The starting design was a nanobody that sat against an arginine-rich surface of its target, RNA 2',3'-cyclic phosphodiesterase from Frankia.

Target sequence: MATRLFVAAVPPPEVAEALLAAVRRTRAAAADLRWTTPDQWHVTFAFLGPVPDDRRAELGVRLARVARRHGPFAVETVGGGRFGDRVLWTAVRQPPPVTADASVDGIAAAAAAAAGDVAGSRASPRLTALAVGVRRAAERAGAARRNTRPLRAHLTLARVPNGRGRALEPLVELLRADVPPLPWSVERLILMSSSGGGESGSSPTYRAETVWDLVGGQPSVEGSAGR

Starting nanobody: QVQLVESGGGMVQPGGSLRLSCAASGFTFSDAWMSWVRRAPGKGPEWVSTIFDDGDTTNYADSVKGRFTISRDNAKNTLYLQMNSLKPEDTALYYCAAFEEETEEFHWGQGTQVTVSS

The two are predicted to dock like this:
């Protein structure tokens, strides 16, 4: 199993514990699925696959710049969804505005949140902007091709083993009932490596290769002195 | 059901050429990143090459640059590896791998044996 790279954020341990408890009923109803473990939970901003060694240094420099241009921001893990009949996930989104009202944008964001759907850039502008920055950095470093697909921020919870049929919608309904908004903050950008996996019944091993704090918007010591 | 079936392996003399194929089914091939990975006897997996879903962006391991060419035919759901100037150290079991970016799913085939010896 060759090493693959991706760029992600990871929920903190207390959110992972709450999420593990919240998915207990769904896991019991579908023990036949291949469930991820809390140490595997992440929100992917960009997959890179295997990256030639001569691209790694420039990738790191460019991702560091992205981290300096973005500050930390609040998100929540909530509800559930699926990709086809193969992947079961929980959504990650920026919280709906407290003053969300009857505006068209506010109504669309609230509807997406209620359904557990992955929302577009209007609903999660900071997640989207970070993902766009990460994807551009990877492309310019020669580590990935141009990626213009909308971000569908999520944490993968389970996968259907190859060769098994499984209707996932009843499990999505359980997740929507059982996973409340679990708030956390995206505070770091992580270059992760993955090895192993890809065969029925096997799980990949993930490692954090490099971690950058999101430091955008922090006042400079010189610029903030009494002005 | 995802299936990846490699073919085209065999025995060849040093300096020779082989063309590997991988037939894919059970997923949207044109949306997948496709890779070749090899495993030499007694060694761990070594990434060889990737071709992205755009069909134009490619990457190669240093050990094969200039000798191997990855390509894909989305109309036939087939991945290829043209291997030229083969060396004994290219002897390995060659696997086709697929990565579906949106779902983060990774799949392997069963491999096709390439043996480079006189």
């Amino acid at each position: 199993m060759a090493t693959r790279l991706f760029v992600a954020a990871v929920p903190p341990p207390e959110v992972a514990e709450a999420l593990l408890a919240a998915v207990r009923r769904t896991r019991a109803a579908a023990a036949d699925l291949r469930w991820t473990t809390p140490d595997q939970w992440h929100v992917t901003f960009a997959f890179l696959g295997p990256v030639p060694d001569d691209r790694r240094a420039e990738l790191g420099v460019r991702l560091a710049r992205v981290a300096r241009r973005h500050g930390p921001f609040a998100v929540e893990t909530v509800g559930g969804g699926r990709f086809g009949d193969r992947v079961l996930w929980t959504a990650v989104r920026q919280p709906p505005p407290v003053t969300a009202d009857a505006s068209v944008d506010g109504i669309a964001a609230a509807a997406a949140a209620a359904a557990g759907d992955v929302a577009g850039s209007r609903a999660s502008p900071r997640l989207t902007a970070l993902a766009v920055g990460v994807r551009r950095a990877a492309e310019r470093a020669g580590a990935a091709r141009r990626n213009t697909r909308p971000l569908r921020a999520h944490l993968t919870l389970a996968r259907v083993p190859n060769g098994r049929g499984r209707a996932l919608e009843p499990l999505v309904e359980l997740l929507r009932a059982d996973v409340p908004p679990l708030p956390w903050s995206v505070e770091r950008l992580i270059l992760m490596s993955s090895s192993g996996g890809g065969e029925s019944g096997s799980s990949p091993t993930y490692r954090a290769e490099t971690v950058w704090d999101l430091v955008g918007g922090q006042p400079s010591v010189e610029g903030s002195a009494g002005r | 059901q995802v299936q990846l079936v490699e073919s085209g392996g065999g025995m060849v003399q040093p300096g020779g050429s082989l063309r590997l194929s991988c037939a894919a089914s059970g997923f949207t091939f044109s949306d997948a990143w496709m890779s070749w990975v090899r495993r030499a006897p007694g060694k761990g997996p070594e990434w060889v090459s990737t071709i992205f879903d755009d069909g134009d962006t490619t990457n190669y391991a240093d050990s094969v640059k200039g000798r191997f060419t990855i390509s894909r035919d989305n109309a036939k759901n087939t991945l290829y590896l043209q291997m030229n100037s083969l060396k004994p150290e290219d002897t390995a079991l060659y696997y086709c791998a697929a990565f579906e970016e949106e779902t983060e799913e990774f799949h392997w085939g069963q491999g096709t044996q390439v043996t480079v010896s006189s």

Residues are numbered sequentially along each chain, without an antibody scheme. The binder's first two loops, CDR1 and CDR2, gathered around target Arg145 and Arg149, while its glutamate-rich third loop, CDR3, reached target Phe47, Phe83 and Arg86. All structures and binding effects described here were predicted by computation, not measured.

## Design 1: positions 26 and 59

The binder's substitutions were glycine 26 to aspartate and asparagine 59 to glycine. Gly26 in CDR1 had grazed target Arg86; Asn59 in CDR2 had touched target Pro52 and hydrogen-bonded to Arg55. The design came out far behind in the prediction. Neither replacement held a steady contact, so losing the asparagine's interactions may have contributed.

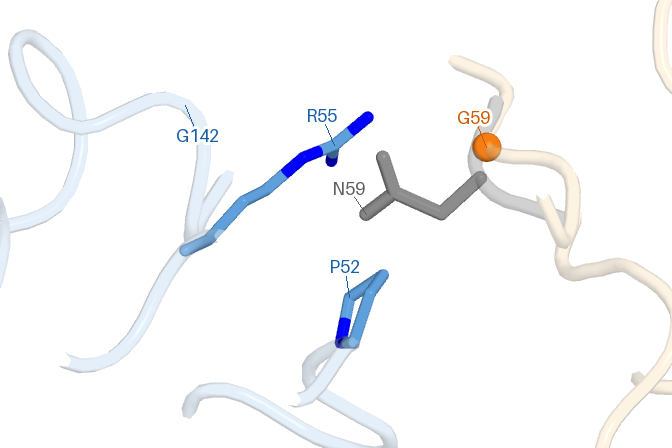
Asparagine 59 to glycine (old side chain gray, new orange), with target Pro52 and Arg55 in blue. These views use one predicted model apiece and draw its polar contacts as dashes; some don't hold up in repeat predictions, and the text doesn't count them.

## Design 2: positions 54 and 105

Aspartate 54 to tryptophan changed a CDR2 residue that brushed target Arg145, and glutamate 105 to glutamine changed a CDR3 residue salt-bridged to target Arg86. The pair was predicted to bind far worse. No reliable placement emerged, leaving no contacts to explain why.

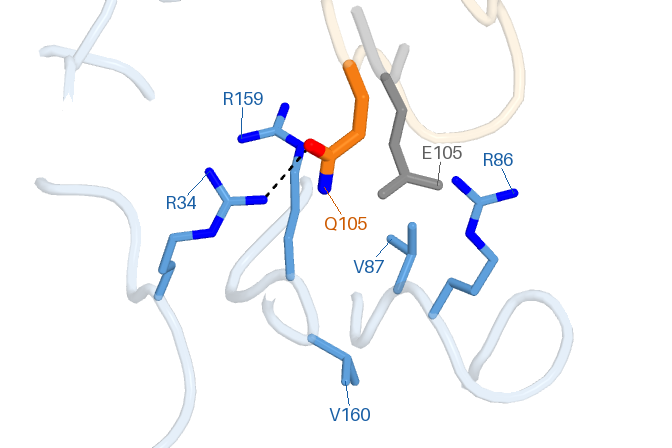
Glutamate 105 to glutamine, with target Arg86 and Val87.

## Design 3: position 100

Glutamate 100 to aspartate shortened another CDR3 side chain salt-bridged to target Arg86. This was expected to reduce affinity. The bridge survived, but binder Glu105 lost its own to that arginine, suggesting that the shorter reach disturbed the loop.

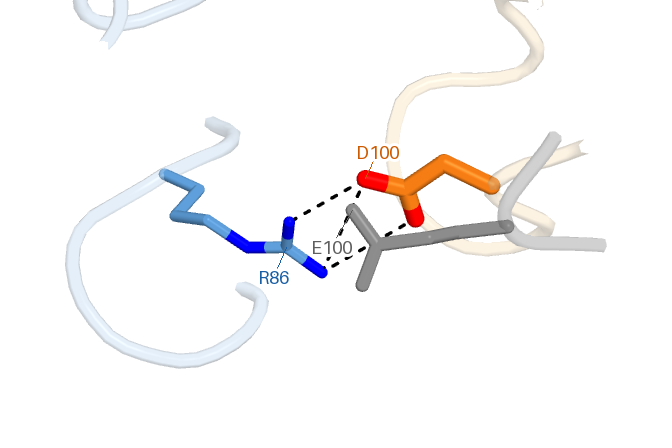
Glutamate 100 to aspartate, beside target Arg86.

## Design 4: positions 99 and 103

In CDR3, phenylalanine 99 to aspartate accompanied threonine 103 to isoleucine. Phe99 had rested on target Phe47, and Thr103 on target Phe83 and Val87. A predicted gain made this the running best. Asp99 kept the Phe47 contact and added a salt bridge to target Arg4, while Ile103 extended its packing to target Arg86. Either the charge pairing or the added nonpolar surface could have helped.

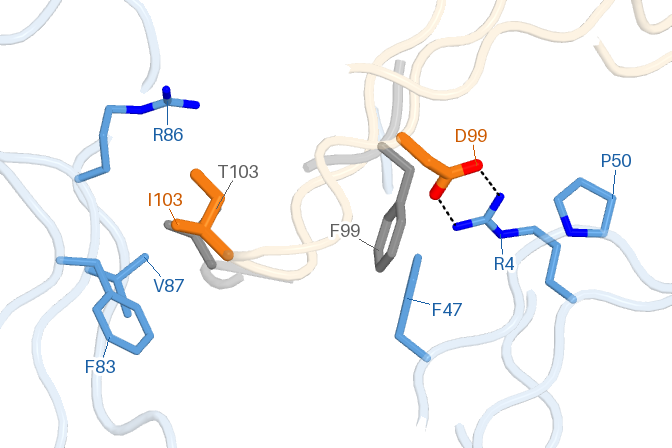
Phenylalanine 99 to aspartate and threonine 103 to isoleucine, with target Arg4, Phe47, Phe83 and Arg86.

## Design 5: positions 52 and 56

CDR2 received phenylalanine 52 to glycine and aspartate 56 to serine. Phe52 had leaned on target Arg145, whereas Asp56 had no lasting partner. The predicted loss was large. The complex could not be modelled confidently, though removing a ring that supported the arginine was a plausible cause.

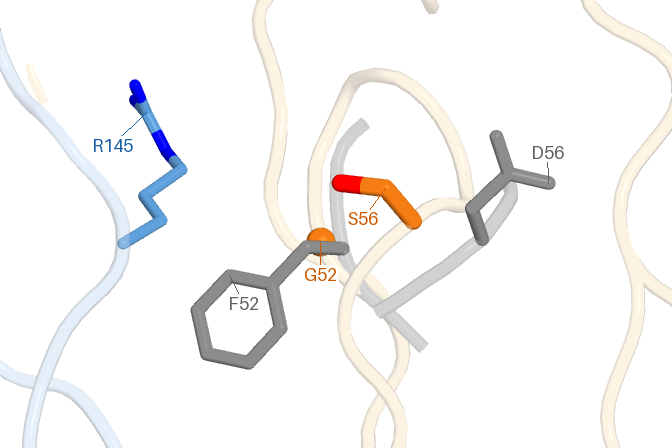
Phenylalanine 52 to glycine and aspartate 56 to serine, with target Arg145.

## Design 6: positions 100 and 104

Next came glutamate 100 to tryptophan and glutamate 104 to leucine. Glu100 had paired with target Arg86; Glu104 had hydrogen-bonded to target Thr44 and, through backbone, Arg159. The design was predicted to bind much worse. Trp100 only skimmed target Phe47, and Leu104 lay against target Phe6, His42 and Phe47. That packing apparently could not replace the lost polar interactions.

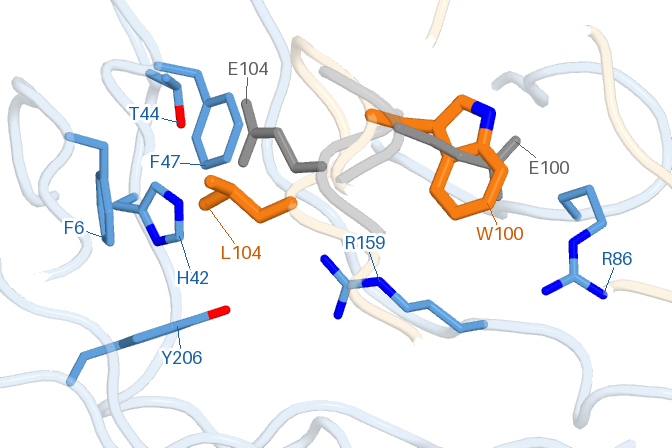
Glutamate 100 to tryptophan and glutamate 104 to leucine, with target His42, Thr44, Phe47 and Arg86.

## Design 7: positions 52 and 103

Phenylalanine 52 to tyrosine altered the ring on target Arg145, and isoleucine 103 to glutamine altered the residue against target Phe83, Arg86 and Val87. Together they fell far behind in the prediction. Tyr52 still met Arg145, but Gln103 kept only Val87 of those packing partners. A polar amide may have suited that patch poorly, although the tyrosine could share the blame.

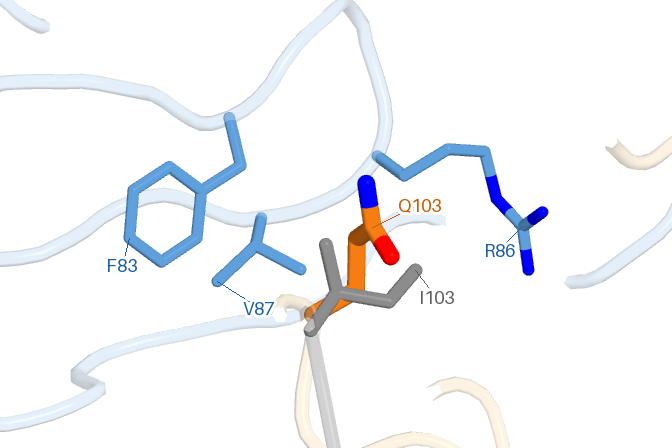
Isoleucine 103 to glutamine, with target Phe83, Arg86 and Val87.

## Design 8: position 53

Aspartate 53 to glutamine neutralized a CDR2 residue salt-bridged to target Arg145. The result was a predicted loss. Gln53 touched and hydrogen-bonded to the same arginine, probably a weaker arrangement than pairing opposite charges.

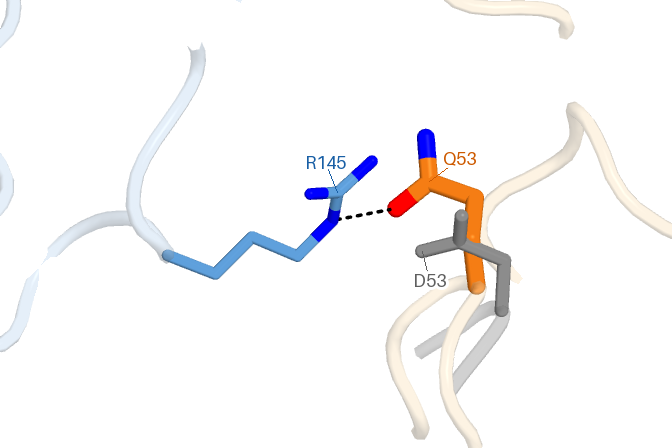
Aspartate 53 to glutamine, beside target Arg145.

## Design 9: position 100

Glutamate 100 to alanine trimmed target Arg86's salt-bridge partner to a methyl group. This was expected to reduce affinity sharply, and it yielded no trustworthy structure. Alongside the aspartate and tryptophan designs, it suggested that both charge and reach mattered here.

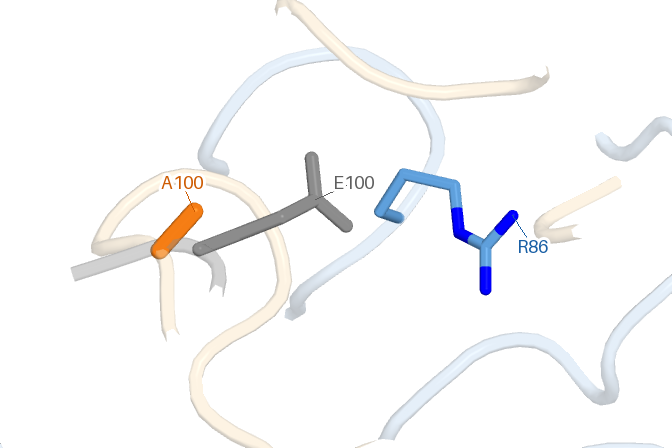
Glutamate 100 to alanine, with target Arg86.

## Design 10: positions 102 and 106

CDR3 took glutamate 102 to leucine and phenylalanine 106 to glutamate. Glu102 had formed salt bridges with target Arg149 and Arg152; Phe106 had touched target Arg4, Gly197 and Gly198. The design came out ahead in the prediction and became the running best. Leu102 settled on target Phe83, Glu106 stayed against Arg4, and binder Arg39 gained a salt bridge to target Glu199. Nonpolar packing or an acid near Arg4 may have outweighed the lost bridges.

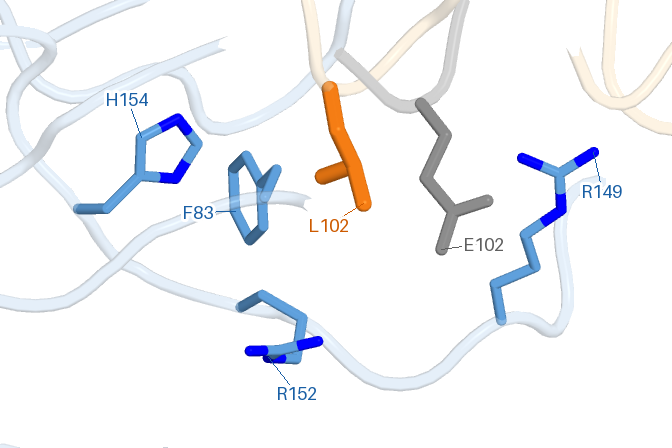
Glutamate 102 to leucine, with target Phe83, Arg149 and Arg152.

## Design 11: positions 52 and 59

Phenylalanine 52 to serine was paired with asparagine 59 to tryptophan. Phe52 had contacted target Ala144 and Arg145, and Asn59 target Pro52 and Arg55. Binding was predicted to be far worse. Without a dependable model of the complex, the lost ring and the added bulk both remained possible causes.

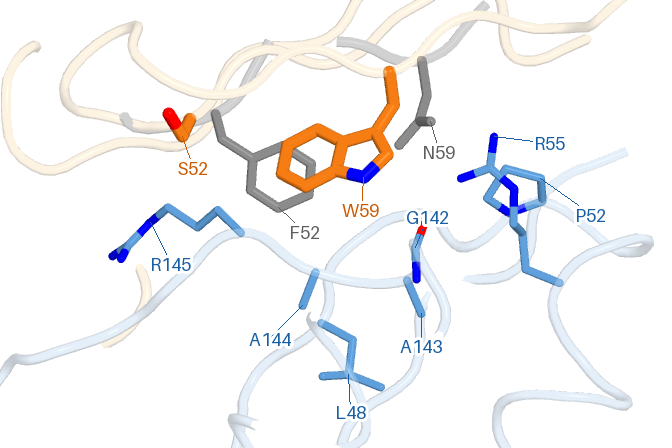
Phenylalanine 52 to serine and asparagine 59 to tryptophan, with target Pro52, Arg55, Ala144 and Arg145.

## Design 12: positions 59 and 102

Asparagine 59 to glutamine lengthened the amide bonded to target Arg55, while leucine 102 to isoleucine reshaped the side chain on target Phe83. The prediction put this design behind. Gln59 hydrogen-bonded to the backbone of target Gly142 instead, and Ile102 touched target Phe83 and Arg152. Giving up the Arg55 bond may have been the cost, though neither substitution was tested alone.

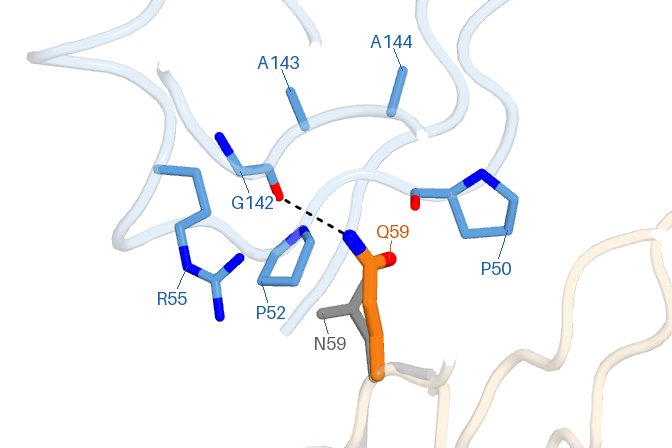
Asparagine 59 to glutamine, with target Pro52, Arg55 and Gly142.

## Design 13: positions 53 and 106

The substitutions were aspartate 53 to glutamate and glutamate 106 to glutamine. Asp53 had bridged target Arg145 and Arg149, and Glu106 had lain against target Arg4. Predicted binding was about unchanged, so the running best stood. Glu53 kept the Arg145 bridge and Gln106 the Arg4 contact, perhaps preserving what mattered most.

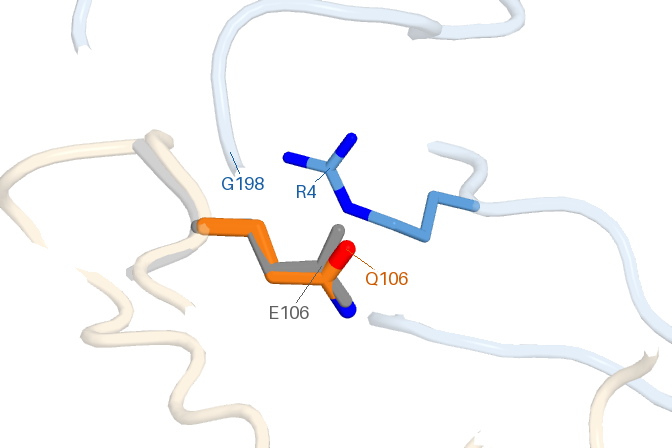
Glutamate 106 to glutamine, with target Arg4 and Gly198.

## Design 14: position 33

Tryptophan 33 to tyrosine exchanged a CDR1 ring resting on target Arg145. It was expected to enhance affinity and was kept. Tyr33 hydrogen-bonded to Arg145 and the backbone of target Phe47, while nestling against both residues and target Leu48 and Gly49. The smaller, hydroxyl-bearing ring probably fitted this partly polar site better.

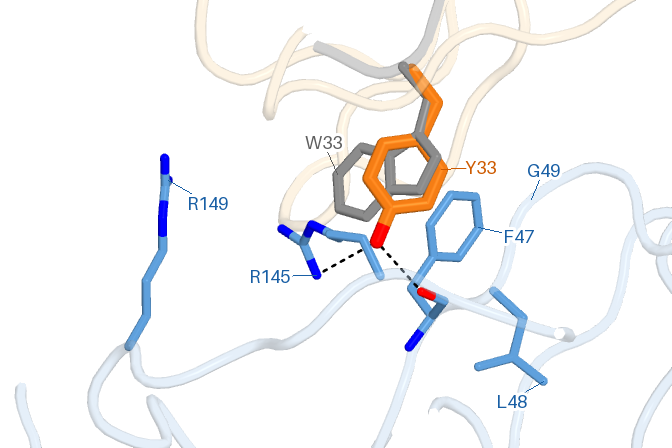
Tryptophan 33 to tyrosine, with target Phe47, Leu48, Gly49 and Arg145.

## What the target wants

Design 14 was the overall best, predicted to bind far better than the start, with a confidently modelled interface. Its new residues were Tyr33, Asp99, Leu102, Ile103 and Glu106.

Final nanobody: QVQLVESGGGMVQPGGSLRLSCAASGFTFSDAYMSWVRRAPGKGPEWVSTIFDDGDTTNYADSVKGRFTISRDNAKNTLYLQMNSLKPEDTALYYCAADEELIEEEHWGQGTQVTVSS

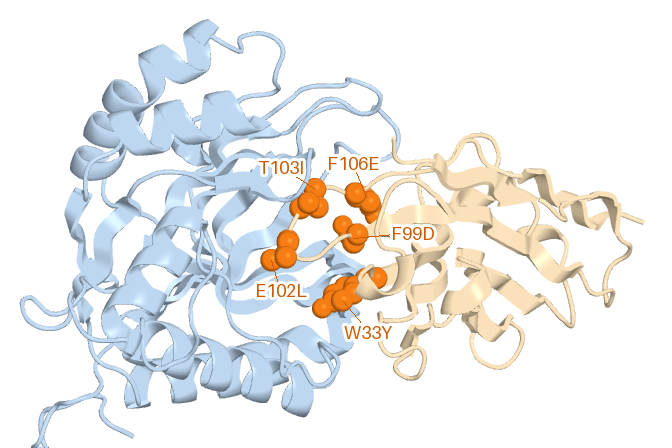
The final complex, with the target pale blue, the binder pale orange and the substituted side chains as orange spheres.

The predictions favored well-placed binder acids facing target arginines: glutamate at 100 for Arg86, an acid at 53 for Arg145, and possibly aspartate at 99 for Arg4. They also favored tyrosine at 33, linking target Phe47 and Arg145.

Paired substitutions pointed less firmly to binder Phe52 against target Arg145, Asn59 at target Arg55, Glu104 at target Thr44, and nonpolar side chains at 102 and 103 beside target Phe83 and Val87. Binder position 106 appeared to tolerate a neutral amide. The changes to avoid, by these predictions, were shortening Glu100, neutralizing the acids at 53 or 100, and probably replacing Phe52 or Asn59.